User: The target is an HTH psq-type domain-containing protein from an unclassified Rathayibacter: MRLSDEQKTKLAAEYAAGGNIRQLAMSWGVSREAVRSALKQQHVPVRQVVLTENQLEDAASMKTRGWSLNQLGALYGVDPKTMKARLLARAQGSE

The starting binder is this nanobody: DVQLVESGGGLVQPGGSLRLSCAASESISSIPKMAWYRQGPGEQRELVAVILSVGLAFYADSVKGRFTISRDNAKNMVYLLMSNLRPEDTAVYYCNRDRDGPWGQGTQVTVSS

Backbone model:
């Protein structure tokens, strides 16, 4: 799906309101690359995603209750491999 | 900090419906996620549903298809529409933005015949 200039403006506004690239791709039904391209065309810099210790604790609890890495990735704006690595590192360091 | 007040709980029969409300003392439009948790008798508090600022919602498997979370940023409200309720849904329900945020009193939902 190709986004119009008006749609790109709305997408950028949702990003500014706290939406992450994965969420916007899901919400708009487009690829993550299309989201990044729209943000670039709107001159919006992509934020660095930082997971706090509280967010990691919540994610770990959710994982044990059956929430998938894909769901956690969408919630926190990281890819599932990154989420898995962060949860593994937390579990090894919590000792 | 944002104050959150839960309401809408009650006693219902199995198969019944309830709508829970969460009133926020401040604007929620810039809060990336809002969530409902529940704590049953003798159980730990568990995450039930999450609503993101972009309108996406995620659900625990045990409630998927029966519960709907929504938010109304203009009214600073978060809702949980519960349908086809079961006895195992009996719990005190809490809304919150963060696990470490202050917890309200919650609202009791009791499902029994």
């Amino acid at each position: 799906m190709r986004l119009s200039d008006e749609q790109k403006t709305k997408l950028a506004a949702e990003y500014a309101a706290g939406g992450n690239i994965r969420q916007l791709a899901m919400s708009w039904g487009v690829s993550r690359e299309a989201v990044r391209s729209a943000l670039k065309q709107q001159h919006v810099p992509v934020r660095q995603v930082v997971l706090t210790e509280n967010q990691l604790e919540d994610a770990a609890s959710m994982k044990t209750r059956g929430w998938s890495l894909n769901q956690l990735g969408a919630l926190y704006g990281v890819d599932p491999k990154t989420m898995k690595a962060r949860l593994l590192a937390r579990a090894q360091g919590s000792e | 900090d944002v104050q959150l007040v839960e309401s809408g709980g009650g006693l219902v029969q199995p198969g019944g419906s309830l709508r829970l409300s969460c009133a926020a003392s401040e604007s929620i439009s810039s809060i990336p996620k809002m969530a409902w948790y529940r704590q049953g008798p003798g159980e730990q508090r568990e995450l039930v549903a999450v609503i993101l600022s972009v309108g996406l919602a995620f659900y625990a498997d045990s409630v998927k298809g029966r519960f709907t979370i929504s938010r109304d940023n203009a009214k600073n409200m978060v809702y949980l529409l519960m349908s086809n309720l079961r006895p195992e849904d009996t719990a005190v329900y809490y809304c919150n933005r963060d696990r470490d945020g202050p917890w309200g009193q919650g609202t009791q939902v009791t499902v029994s015949s």

Where do they meet?

Reply: All structures and binding outcomes here are computed, not measured. Numbering runs sequentially along each chain, with no antibody scheme.

The site is mostly helical. The binder's CDR2 residues L52, V54 and L56 cover the target's E14, Q23, L24 and M26. Its L47, V50, F58 and A60 meet a hydrophobic target patch of M62, W67, A74 and L75. Salt bridges join binder E46 to target R65, and binder R99 to target E57 and D58.

User: Choose one label for K33->M: beneficial, detrimental, or neutral.

Reply: Beneficial, by prediction, so this design becomes the parent sequence. The CDR1 lysine has no stable contact, while methionine grazes target L75. So light a touch explains little, though removing a charge near a hydrophobic patch may help.

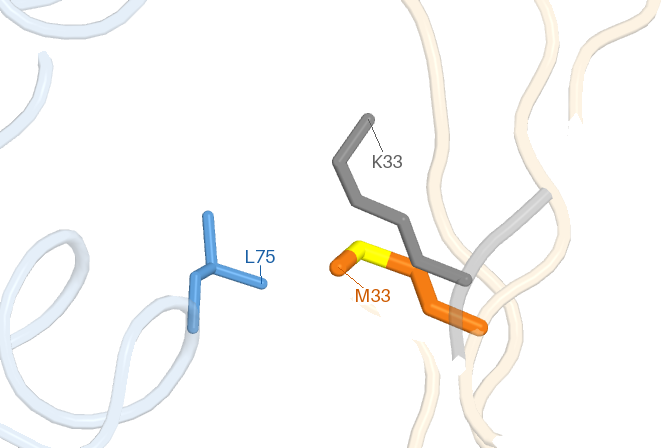
K33->M beside target L75, with the old side chain gray, the new one orange and the target's residues blue. Throughout, dashed lines are the polar contacts of just the one model drawn; some don't hold up in repeat predictions, and the text doesn't count them.

User: Is D98->F an upgrade over the parent sequence?

Reply: Yes, it's a predicted upgrade, and it is kept. The CDR3 aspartate makes no lasting contact. Phenylalanine rests against target L75 and Y76, and binder M33 settles onto L75 too. The ring probably helps by burying nonpolar surface that aspartate suits poorly.

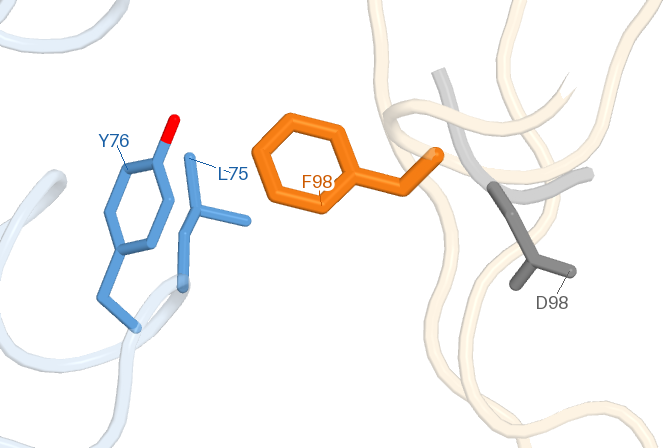
D98->F with target L75 and Y76, the old binder overlaid on the new pose.

User: What happens to binding if we go with L52->I?

Reply: Nothing really; it's predicted to be roughly unchanged. Both isomers lie against target Q23 from CDR2, so the branching seems unimportant. L52 stays.

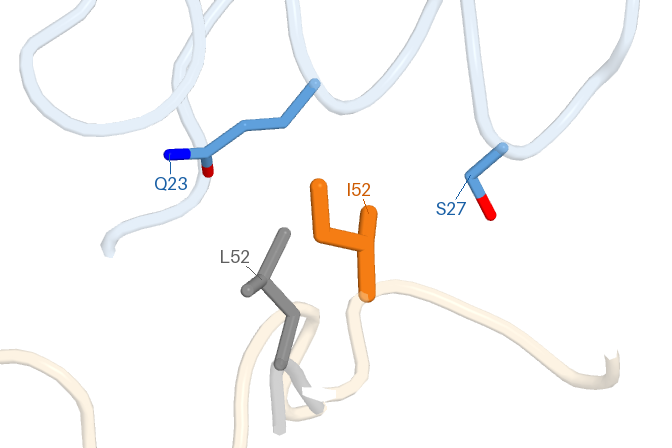
L52->I with target Q23 and S27.

User: Is F98->Y beneficial, detrimental, or neutral?

Reply: Detrimental in the model, so F98 stays. Tyrosine holds target L75 but loses Y76, while binder M33 and F58 lose their packing against target L75 and W67, respectively. The added hydroxyl may be too polar or bulky for this spot.

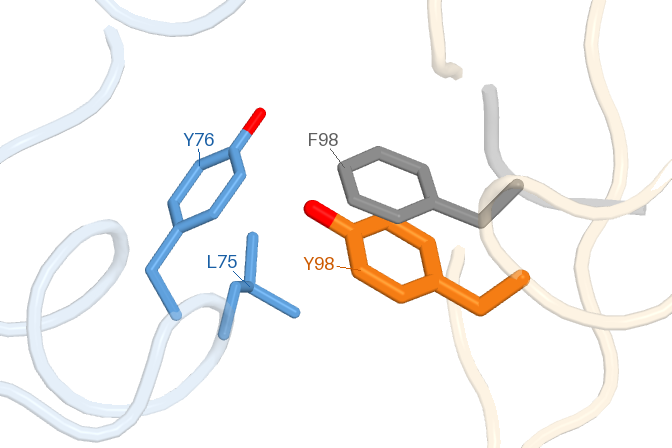
F98->Y with target L75 and Y76.

User: Is F58->A an upgrade for binding?

Reply: No, it's a large predicted downgrade, and F58 stays. In the parent sequence, this CDR2 ring spans target M26, W67, Q71, A74 and L75. With alanine, the binder cannot be placed reliably, suggesting that the ring is an anchor a methyl group cannot replace.

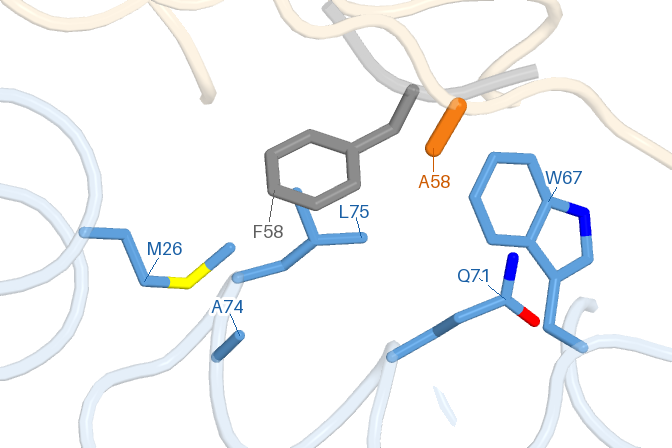
F58->A with target M26, W67, Q71, A74 and L75.

User: What happens with P32->N?

Reply: Predicted binding improves greatly, and the mutation joins the parent sequence. The CDR1 proline simply rests against target G18. Asparagine keeps that contact and adds hydrogen bonds to the G18 backbone and target Q23. These likely outweigh the loss of binder M33's packing against target L75.

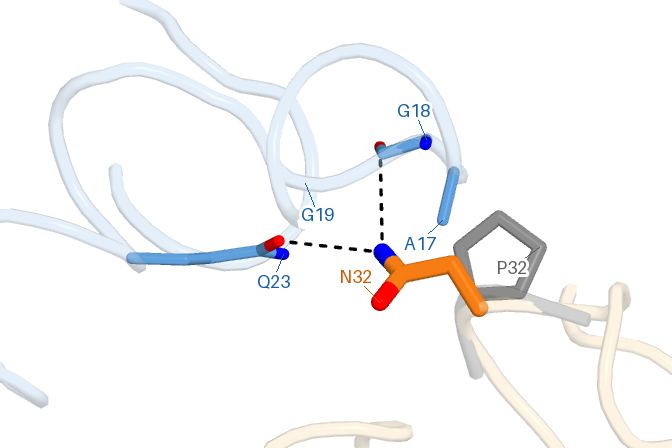
P32->N with target A17, G18, G19 and Q23.

User: Which label fits N32->L: beneficial, detrimental, or neutral?

Reply: Strongly detrimental, by prediction, so N32 stays. Leucine contacts target G19 and Q23, but its side chain cannot form asparagine's hydrogen bonds. Binder M33 gains target Q23, while binder V54 loses target E14. Nonpolar contact appears to be a poor substitute for those bonds.

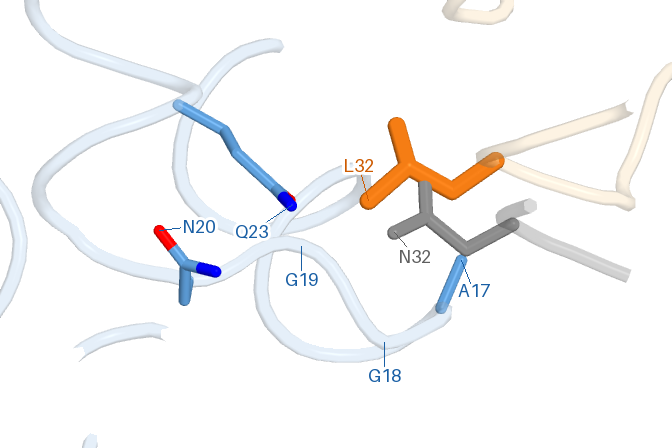
N32->L with target A17, G18, G19, N20 and Q23.

User: Is R99->P an upgrade over the parent sequence?

Reply: No, it's a sideways move in the model, and is not kept. The CDR3 arginine lies against target D58 and Y76, with a salt bridge to the first and a hydrogen bond to the second. Proline trades these for packing against target Q55 and Y76, and binder Y59 loses its backbone hydrogen bond to target Q71. The contacts don't explain why this costs so little.

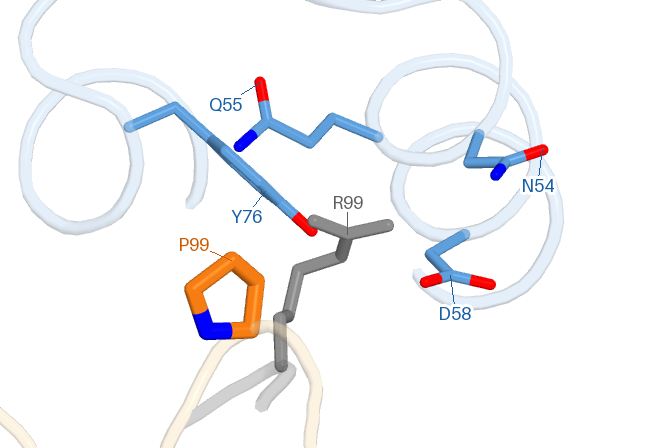
R99->P with target N54, Q55, D58 and Y76.

User: What happens to binding with S30->R?

Reply: It's expected to stay about the same, so S30 remains. Either CDR1 residue only brushes target A17, and the new charge finds no partner.

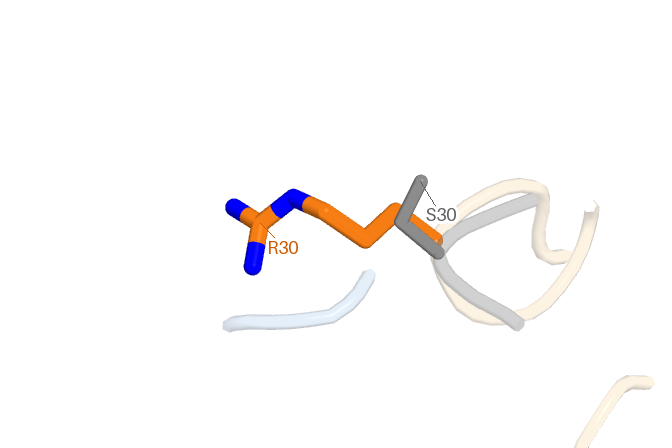
S30->R, with no target residue near enough to draw.

User: Choose a label for V54->M: beneficial, detrimental, or neutral.

Reply: Neutral, as modelled. This CDR2 position keeps target E14 and swaps S27 for L24, while binder L56 picks up target Q23. The longer side chain seems merely to redistribute contact, and V54 stays.

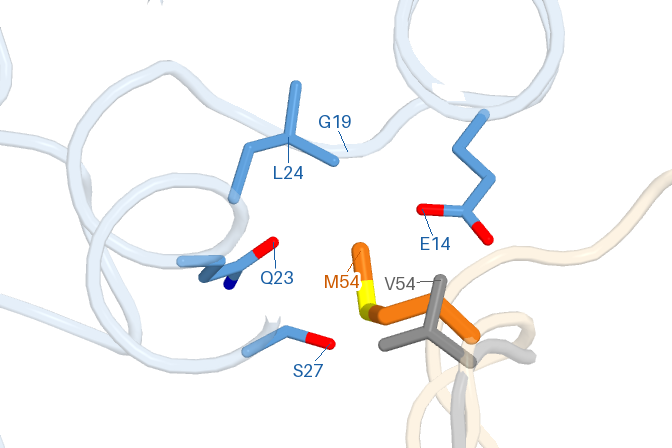
V54->M with target E14, G19, Q23, L24 and S27.

User: Is R99->L an upgrade?

Reply: No, it's a predicted sideways move, so R99 stays. Leucine still leans on target Y76 but gives up the salt bridge and hydrogen bond. Binder F98 gains contact with target M62, which may compensate.

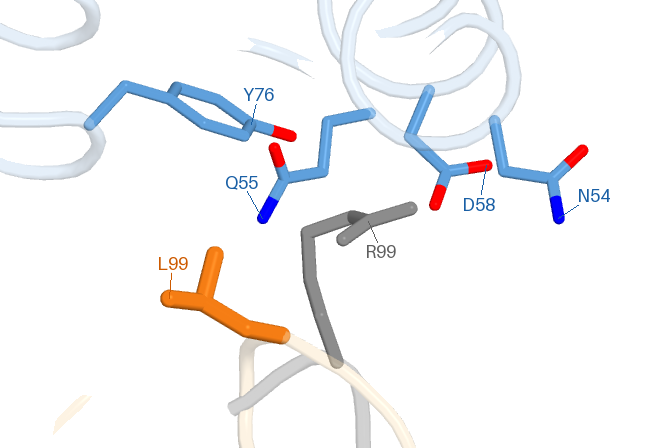
R99->L with target N54, Q55, D58 and Y76.

User: What if we go with R99->N?

Reply: Computed binding hardly changes, and the parent sequence stands. Asparagine only skims target Q55, D58 and Y76, suggesting that arginine's bonds bring little net benefit.

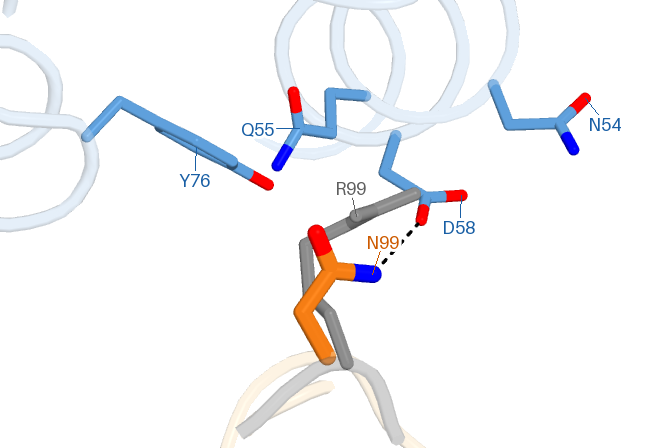
R99->N with target N54, Q55, D58 and Y76.

User: Is R99->T beneficial, detrimental, or neutral?

Reply: Neutral in the prediction, and not carried forward. The short threonine loses arginine's hold on target D58 and Y76 and finds no consistent partner, though binder F98 again reaches target M62.

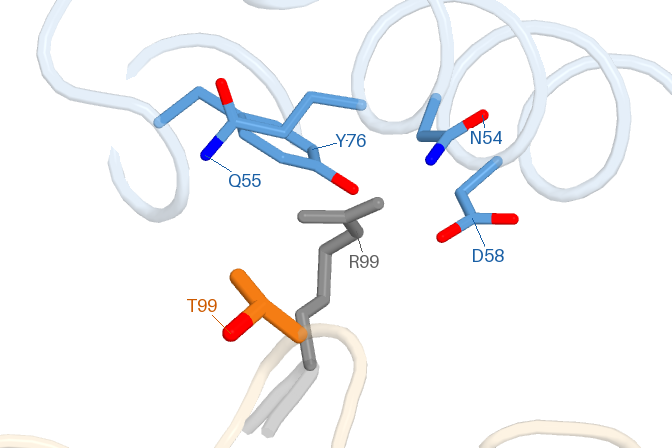
R99->T with target N54, Q55, D58 and Y76.

User: Is L56->P an upgrade for binding?

Reply: No, it's a modelled downgrade, so L56 stays. The CDR2 leucine covers target M26 and S27, whereas proline scarcely reaches M26. Binder V54 also loses target S27, and binder R99 loses its contact and salt bridge with target D58. Proline probably lacks the reach and may distort the loop.

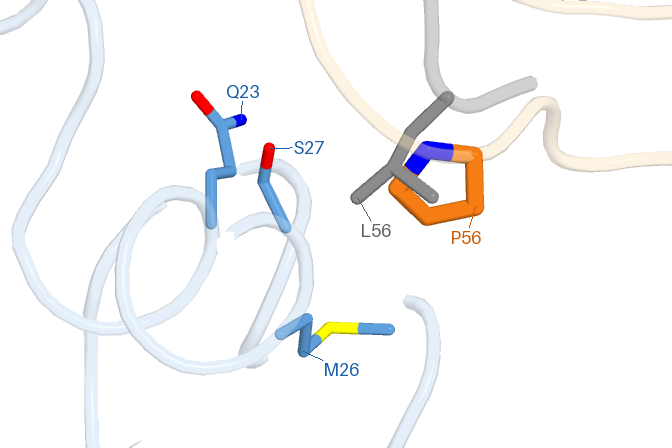
L56->P with target Q23, M26 and S27.

User: What does R99->I do to binding?

Reply: Very little, by prediction, so R99 remains. Isoleucine replaces the bonds to target D58 and Y76 with a faint touch on Q55, while binder F98 gains target M62. Once more, the charge looks dispensable.

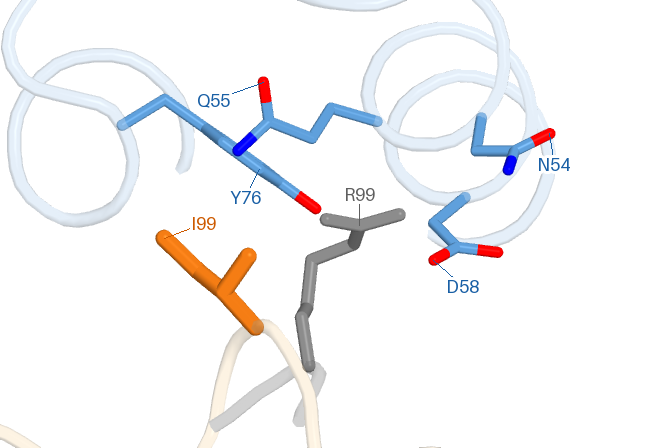
R99->I with target N54, Q55, D58 and Y76.

User: Choose one label for Y59->F: beneficial, detrimental, or neutral.

Reply: Neutral, as computed, and Y59 stays. This CDR2 residue hydrogen-bonds to target Q71 through its backbone, so the bond survives removal of the hydroxyl. Binder R99 loses its packing against target D58 at no evident cost.

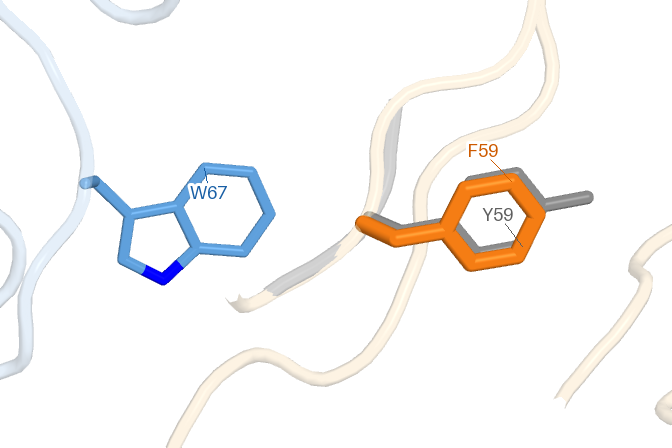
Y59->F with target W67.

User: Which design is best overall?

Reply: The one carrying P32->N/K33->M/D98->F: DVQLVESGGGLVQPGGSLRLSCAASESISSINMMAWYRQGPGEQRELVAVILSVGLAFYADSVKGRFTISRDNAKNMVYLLMSNLRPEDTAVYYCNRFRDGPWGQGTQVTVSS

It is predicted to bind far better than the starting nanobody, with moderate confidence in the modelled interface.

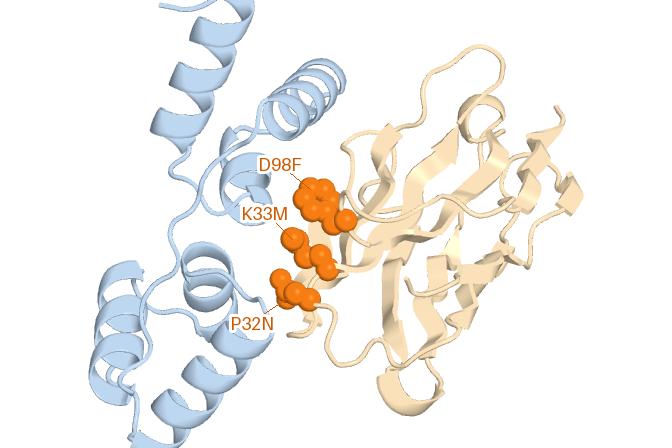
The final complex, with the target pale blue, the binder pale orange and the side chains changed from the start as orange spheres.

User: What does this target want from a binder?

Reply: The predictions favor nonpolar aromatic rings at binder positions 58 and 98, covering the target patch around W67, L75 and Y76, and asparagine at 32 to hydrogen-bond with target G18 and Q23. They favor leucine at 56 against target M26 and S27, and methionine over lysine at 33, although M33 has no firm contact in the final complex. Binder E46, L47, V50 and A60 also line the interface, but their importance is untested.

Binder positions 30, 52, 54, 59 and 99 tolerate the mutations tried without predicted gain, even when R99's salt bridge disappears. The predictions argue against shrinking F58 to alanine, adding a hydroxyl to F98, replacing N32 with leucine, or putting proline at 56.